Substitutions in a minibinder against an actinomycete family I36 peptidase inhibitor protein

A phenylalanine on a surface loop marks the binding site on the target, a peptidase inhibitor family I36 protein from Actinomycetes. Two helices of a 70-residue minibinder meet around its ring. All structures and binding outcomes described here come from computation, and none from experiment.

Target sequence: MEMIFMKHAIRKTLTSAAAVALLPLALPPGTANAAERSGDTARATRAAVDGLVAANPGAHITGVNTVQLANGVIATFAPNGGPCPWENLCIYDQPGTQGIQWNFYRCGFVNIGLSGWSDRIRSFINNQTSGTVAEFSNWNGRSWDVVGQSTAFEIQDPADPGIQTTDGLNPCLH

Starting binder sequence: MSRRDEAMRLMRSIMLRLHRAGVTSEAEAMDVFERELRSAGFSPAEIAEHRPDFEDMFRIYLGRRARRAA

Folding the sequences together gives this model.
């Protein structure tokens, strides 16, 4: 199953050919499985950061897993998940605040739908300063529809159904 | 950063860990709160000052969790 990289032209259900999962977890123990998974993680990280840059004009990579957007937002990709840092909005692709995640620092609109995160949020943590409002929006083919808001501090697990359809977000409204 | 801001950040960190551990018992959550704040060097008076805020944070979290599960 491939991740959906373009919501504006693609239905919300994930169907895709061609992505080959390199190894099942049931393979014999050994360094070959670890090396292959490490290569998969590196490829996934490169794809994620390249995708976010492509989706957000003026964005650029500032580290192996970090993208700085033109509007000042700093996005950090975590292919193996992790805690949500202070002052960040953190989105996760599995319930339980588990799985692959993006952490967003500072305020400004971020297009995540064209970077492969369309219909992909399953849980999130708003760990920003108290009262900070994160806004989640869906691209309807013509315009951005707000599908939810979160006032810090909040954990949503699972994320509200509308928020699970997010294509773009702003970690903090001015 | 003020001492109050330090306590708030620690309490949020505790909440995140309780969430991931699946803790739904208020008694257990409050025991963790006490232990973590003492370990971080907060005095008994400081812990008592912040206890109602943490209790509210945990109860709000549980209420939201229950609504989503229904």
């Amino acid at each position: 199953m491939e991740m959906i990289f373009m919501k504006h032209a693609i239905r919300k259900t994930l169907t895709s050919a061609a992505a080959v999962a390199l190894l099942p977890l049931a393979l014999p123990p050994g360094t070959a499985n670890a090396a292959e998974r490490s290569g998969d993680t590196a490829r996934a990280t490169r794809a994620a950061v390249d995708g976010l840059v492509a989706a957000n004009p003026g964005a650029h990579i500032t580290g192996v897993n970090t993208v700085q957007l033109a509007n000042g937002v700093i996005a950090t990709f975590a292919p193996n998940g992790g805690p949500c840092p202070w002052e960040n909005l953190c989105i996760y692709d599995q319930p339980g605040t588990q799985g692959i995640q993006w952490n967003f620092y500072r305020c400004g609109f971020v297009n995540i739908g064209l970077s492969g995160w369309s219909d992909r949020i399953r849980s999130f943590i708003n760990n920003q300063t108290s009262g900070t409002v994160a806004e989640f929006s869906n691209w309807n083919g013509r315009s951005w529809d707000v599908v939810g808001q979160s006032t810090a501090f909040e954990i949503q697990d699972p994320a509200d159904p509308g928020i699970q359809t997010t294509d773009g977000l702003n970690p903090c409204l001015h | 950063m003020s001492r109050r801001d330090e306590a708030m950040r620690l309490m949020r960190s505790i909440m995140l860990r309780l969430h991931r551990a699946g803790v739904t018992s208020e008694a257990e959550a409050m025991d963790v709160f006490e232990r973590e704040l003492r370990s971080a060097g907060f005095s008994p008076a400081e812990i008592a000052e912040h206890r109602p805020d943490f209790e509210d944070m945990f109860r709000i979290y549980l209420g939201r969790r229950a609504r989503r599960a229904a």

That phenylalanine, target F153, initially touches binder R12, M15 and L16 in helix 1 and M57 in helix 3. Helix 1 runs from target W86 toward T97 and D157, while helix 3 faces target I155 and the acidic E154 and D160. Each candidate is made from, and compared with, the best design so far, called the parent. All substitutions are in the binder.

D5E, in helix 1, leaves the modelled interaction essentially unchanged. Neither aspartate nor the longer glutamate keeps a lasting contact with the target, and the charge is the same. The substitution is not kept.

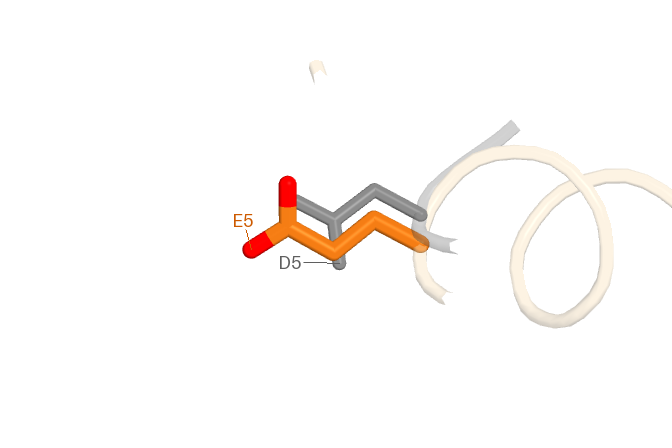
Binder D5E, with the old side chain gray and the new one orange; target residues, blue in close-ups, are too distant to appear here. Here and below, any dashes link polar atoms that lie close in one sampled model; only those that persist from model to model count as bonds in the text.

M15V with R64F is predicted to destabilize the complex. In the parent, binder M15 lies against target F153, and binder R64 forms a salt bridge from helix 3 to target E154. The candidate cannot be placed reliably. Valine has less reach and phenylalanine has no charge, so either could be responsible, and both are discarded.

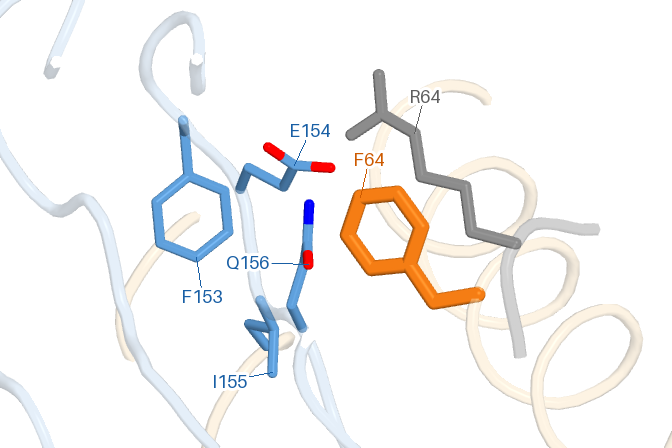
R64F, overlaid on the parent's pose, beside target F153, E154, I155 and Q156.

With R12Y and R20Q, the modelled interaction gets weaker. Binder R12 rests on target W86 and F153 and hydrogen-bonds to N127, S130 and the Q128 backbone. Further along helix 1, R20 bonds to target T97 and the G82 backbone. The new binding geometry is uncertain, but neither replacement is likely to reproduce arginine's long reach and spread of hydrogen-bond donors. The parent stays.

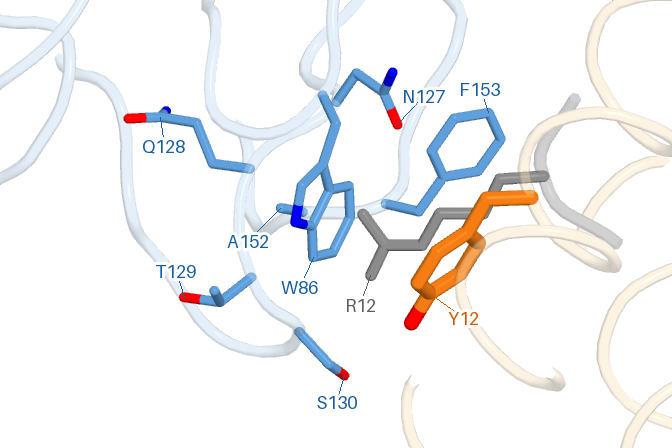
R12Y among target W86, N127, Q128, S130 and F153.

Combining R12M with Y61R also weakens the modelled interaction, and no dependable pose emerges. Methionine could cover the target's aromatic rings but cannot donate the hydrogen bonds of binder R12. In helix 3, arginine puts a charge where Y61 lay against the nonpolar target I155. Either mismatch may matter, and neither substitution is retained.

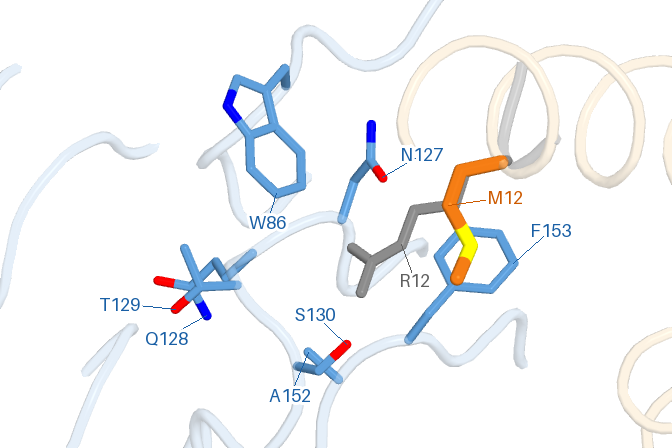
R12M, superimposed on the parent's pose, near target W86, N127, Q128, S130 and F153.

L16N and R64E together are predicted to destabilize the complex. Binder L16 occupies a hydrophobic patch of target I125, F153 and I155, probably a poor setting for asparagine. Glutamate at binder position 64 would face target E154 with a like charge. These remain inferences because the candidate's placement is unresolved, and the starting design remains the parent.

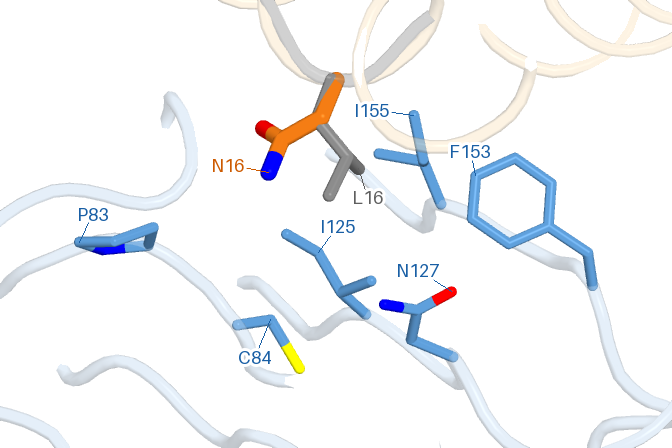
L16N, shown in the parent's pose, with target P83, I125, F153 and I155.

R9K with L16I makes the modelled interaction much stronger. Binder K9 leans on target W86, as the arginine did. I16 keeps target I125 and F153 but exchanges I155 for P83, and binder R20 now also rests against target G82. Isoleucine branches nearer the backbone than leucine and may fit this patch better, although the two effects cannot be separated. Both substitutions pass into the new parent.

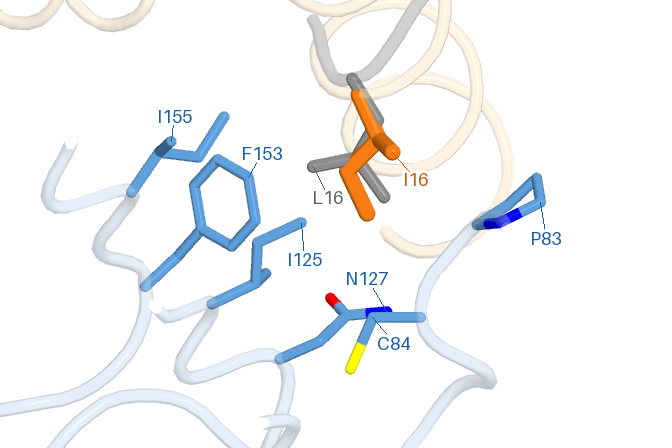
L16I with target P83, C84, I125, N127, F153 and I155.

R12Q alone is predicted to stabilize the complex. Glutamine keeps the packing against target W86 and F153 and the hydrogen bonds to N127 and the Q128 backbone, giving up the bond to S130. Elsewhere, binder R20 gains a hydrogen bond to target Y92, while the recently acquired packing against target P83 and G82 disappears. A shorter, neutral amide appears sufficient for this partly aromatic, partly polar site. Q12 is carried forward.

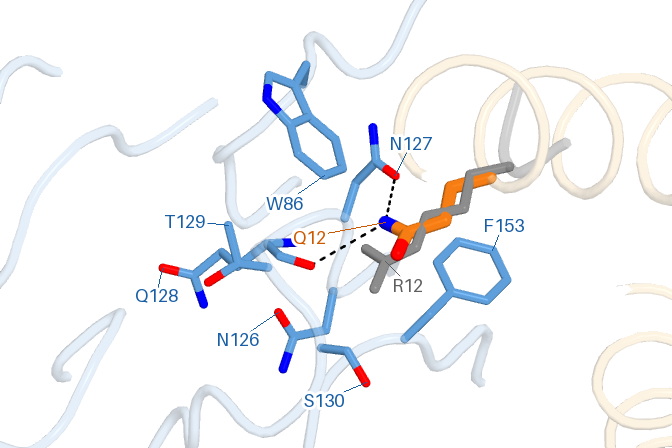
R12Q beside target W86, N127, Q128, S130 and F153.

When M8E and R64K are introduced, the modelled interaction gets stronger. Binder M8 only grazes target W86, whereas E8 lies against the ring and hydrogen-bonds to both the side chain and backbone of target S130. Binder K64 preserves the salt bridge to target E154, though not arginine's packing against it. The carboxylate's new bonds are a plausible source of the gain, but M8E is not tested alone. This candidate becomes the parent.

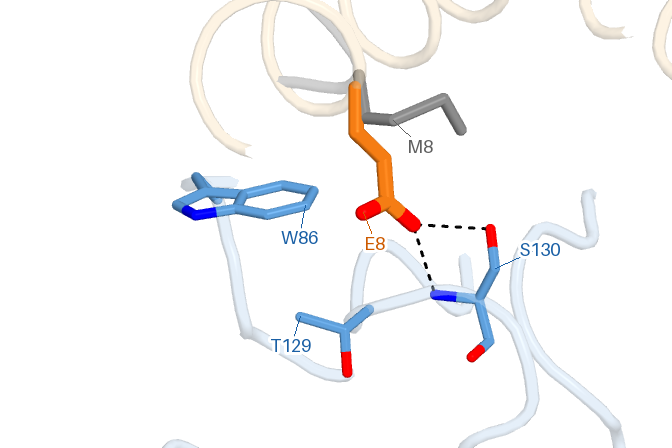
M8E next to target W86, T129 and S130.

Q12I with M57L is predicted to destabilize the complex severely. Binder Q12 and M57 both touch target F153 in the parent, and the candidate has no trustworthy pose. Isoleucine cannot make glutamine's bonds to target N127 and Q128, and branched leucine may fit the ring less well than flexible methionine. The pair is dropped.

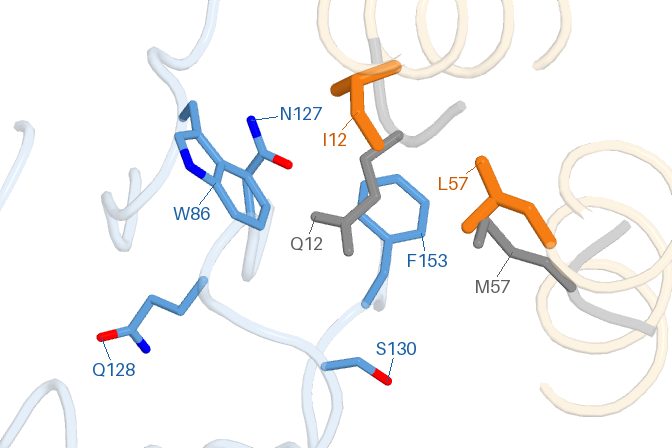
Q12I and M57L with target W86, N127, Q128, S130 and F153.

M1R and Q12E give a much weaker modelled interaction and are not kept. Binder M1, in the terminal loop, merely brushes target W86, and R1 makes no persistent contact. E12 still touches target W86 and F153 but loses the bonds to N127 and the Q128 backbone. Glutamate has glutamine's shape but carries a charge and lacks its donor group, which suggests that shape alone is insufficient here. A contribution from M1R cannot be excluded.

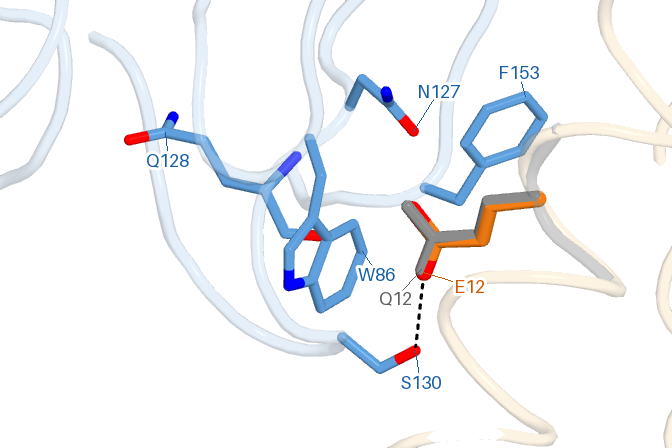
Q12E among target W86, N127, Q128, S130 and F153.

For I16F with H19M, the prediction is a large destabilization of the complex. In the parent, I16 sits against target I125, N127 and F153, while H19 in helix 1 touches target I155 and hydrogen-bonds to D157. The candidate's position is uncertain. Phenylalanine may be too bulky for the patch, and methionine would forfeit the bond to the aspartate. The parent is unchanged.

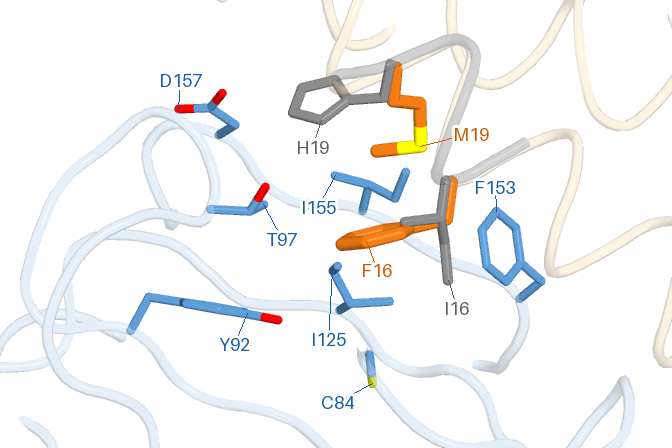
I16F and H19M, overlaid on the parent's pose, near target T97, I125, F153, I155 and D157.

Q12T plus Y61F makes the modelled interaction much weaker. Binder T12 retains the aromatic contacts and the bond to target N127, but seems too short to reach the Q128 backbone. F61 touches target F153 and E154 as well as I155. Meanwhile binder E8 loses its bond to the target S130 side chain, and R68 its salt bridge to target E154. The broader packing apparently fails to offset these polar losses, and the candidate is set aside.

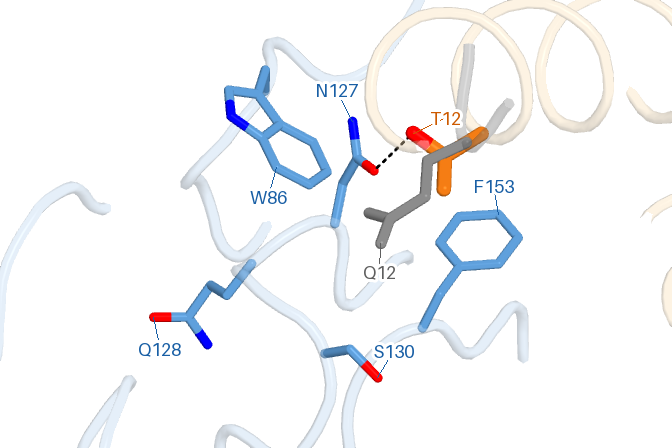
Q12T with target W86, N127, Q128, S130 and F153.

E8H paired with R68S is predicted to destabilize the complex greatly. Binder R68, in helix 3, forms salt bridges to target E154 and D160, lies along Q156 and P158, and bonds to the P158 backbone. Serine is probably too small to replace it, and histidine may not reproduce the bonds from binder E8 to target S130. No reliable pose is available to distinguish these explanations, and neither substitution is adopted.

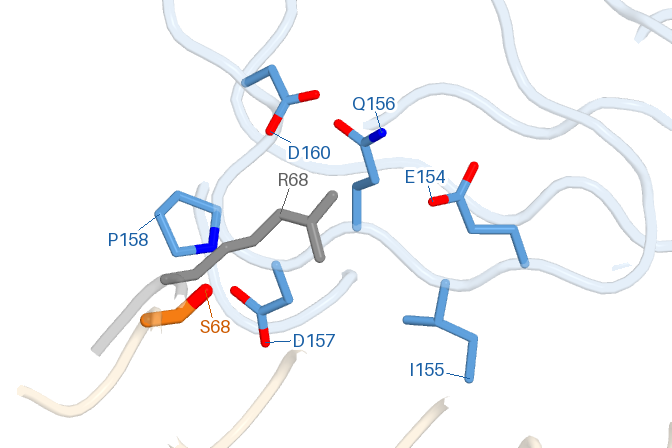
R68S, placed in the parent's pose, beside target E154, Q156, P158 and D160.

With Q12Y and M15Y, the modelled interaction gets far weaker. Binder Y12 touches target W86 and F153 without glutamine's hydrogen bonds, and Y15 reaches target I155 as well as F153. Contacts appear between binder I16 and target P83, binder R20 and target G82, and binder R68 and the target D157 backbone. However, binder E8 loses target W86 and its bond to the S130 backbone, and H19 loses its bond to target D157. The larger rings may displace neighbouring polar groups. The parent is retained.

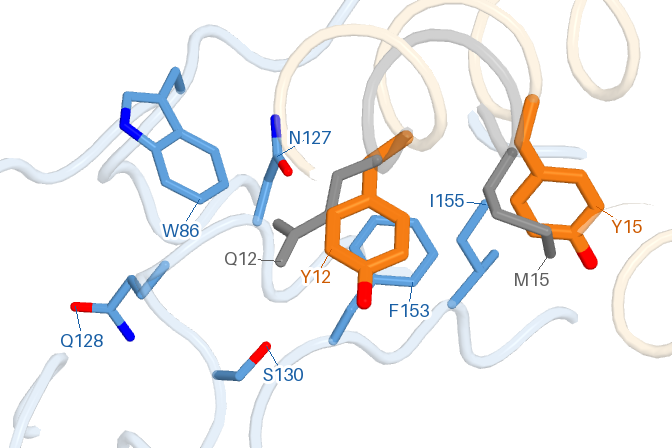
Q12Y and M15Y with target W86, N127, Q128, S130, F153 and I155.

E8R on its own weakens the modelled interaction. Arginine finds no steady partner, so the packing against target W86 and the hydrogen bonds to S130 are lost. This supports the inference that binder position 8 suits a hydrogen-bond acceptor, and E8 stays.

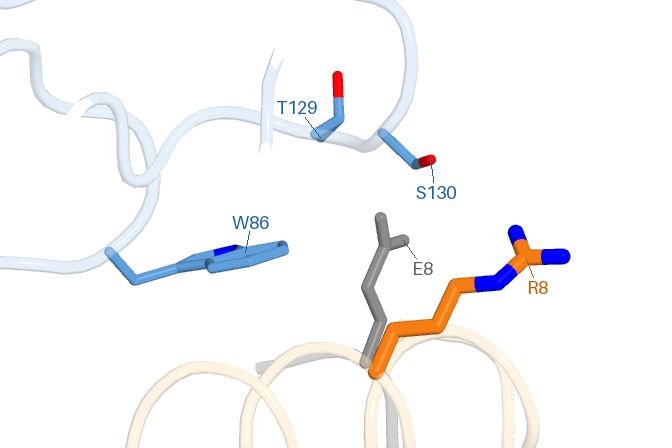
E8R near target W86, T129 and S130.

The best design overall carries M8E, R9K, R12Q, L16I and R64K. Its modelled interaction is much stronger than that of the starting design, and its interface is predicted with confidence.

Final binder sequence: MSRRDEAEKLMQSIMIRLHRAGVTSEAEAMDVFERELRSAGFSPAEIAEHRPDFEDMFRIYLGKRARRAA

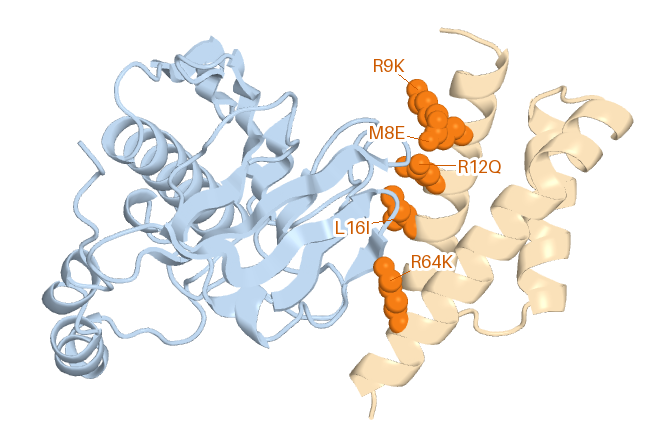
The final complex, with the target pale blue, the binder pale orange and the side chains that differ from the start as orange spheres.

The predictions favor a hydrophobic centre around target F153, I125 and I155, supplied by binder M15, I16, M57 and Y61. Beside it, they favor glutamine at binder position 12, which touches target W86 and F153 while bonding to N127 and the Q128 backbone. Glutamate at position 8 engages target S130 and, with binder K9, covers W86. Further along helix 1, H19 bonds to target D157, and R20 to target G82, Y92 and T97. On helix 3, the favored side chains are positive, with K64 facing target E154 and the long R68 spanning E154 and D160.

The predictions disfavor acidic, nonpolar, aromatic or short side chains at binder position 12, polar or bulky ones at 16, arginine at 8, and loss of positive charge at 64 or 68. Except for arginine at 8, these cautions rest on paired substitutions and are less certain individually. Overall, the models favor close packing that leaves the surrounding hydrogen bonds and salt bridges intact.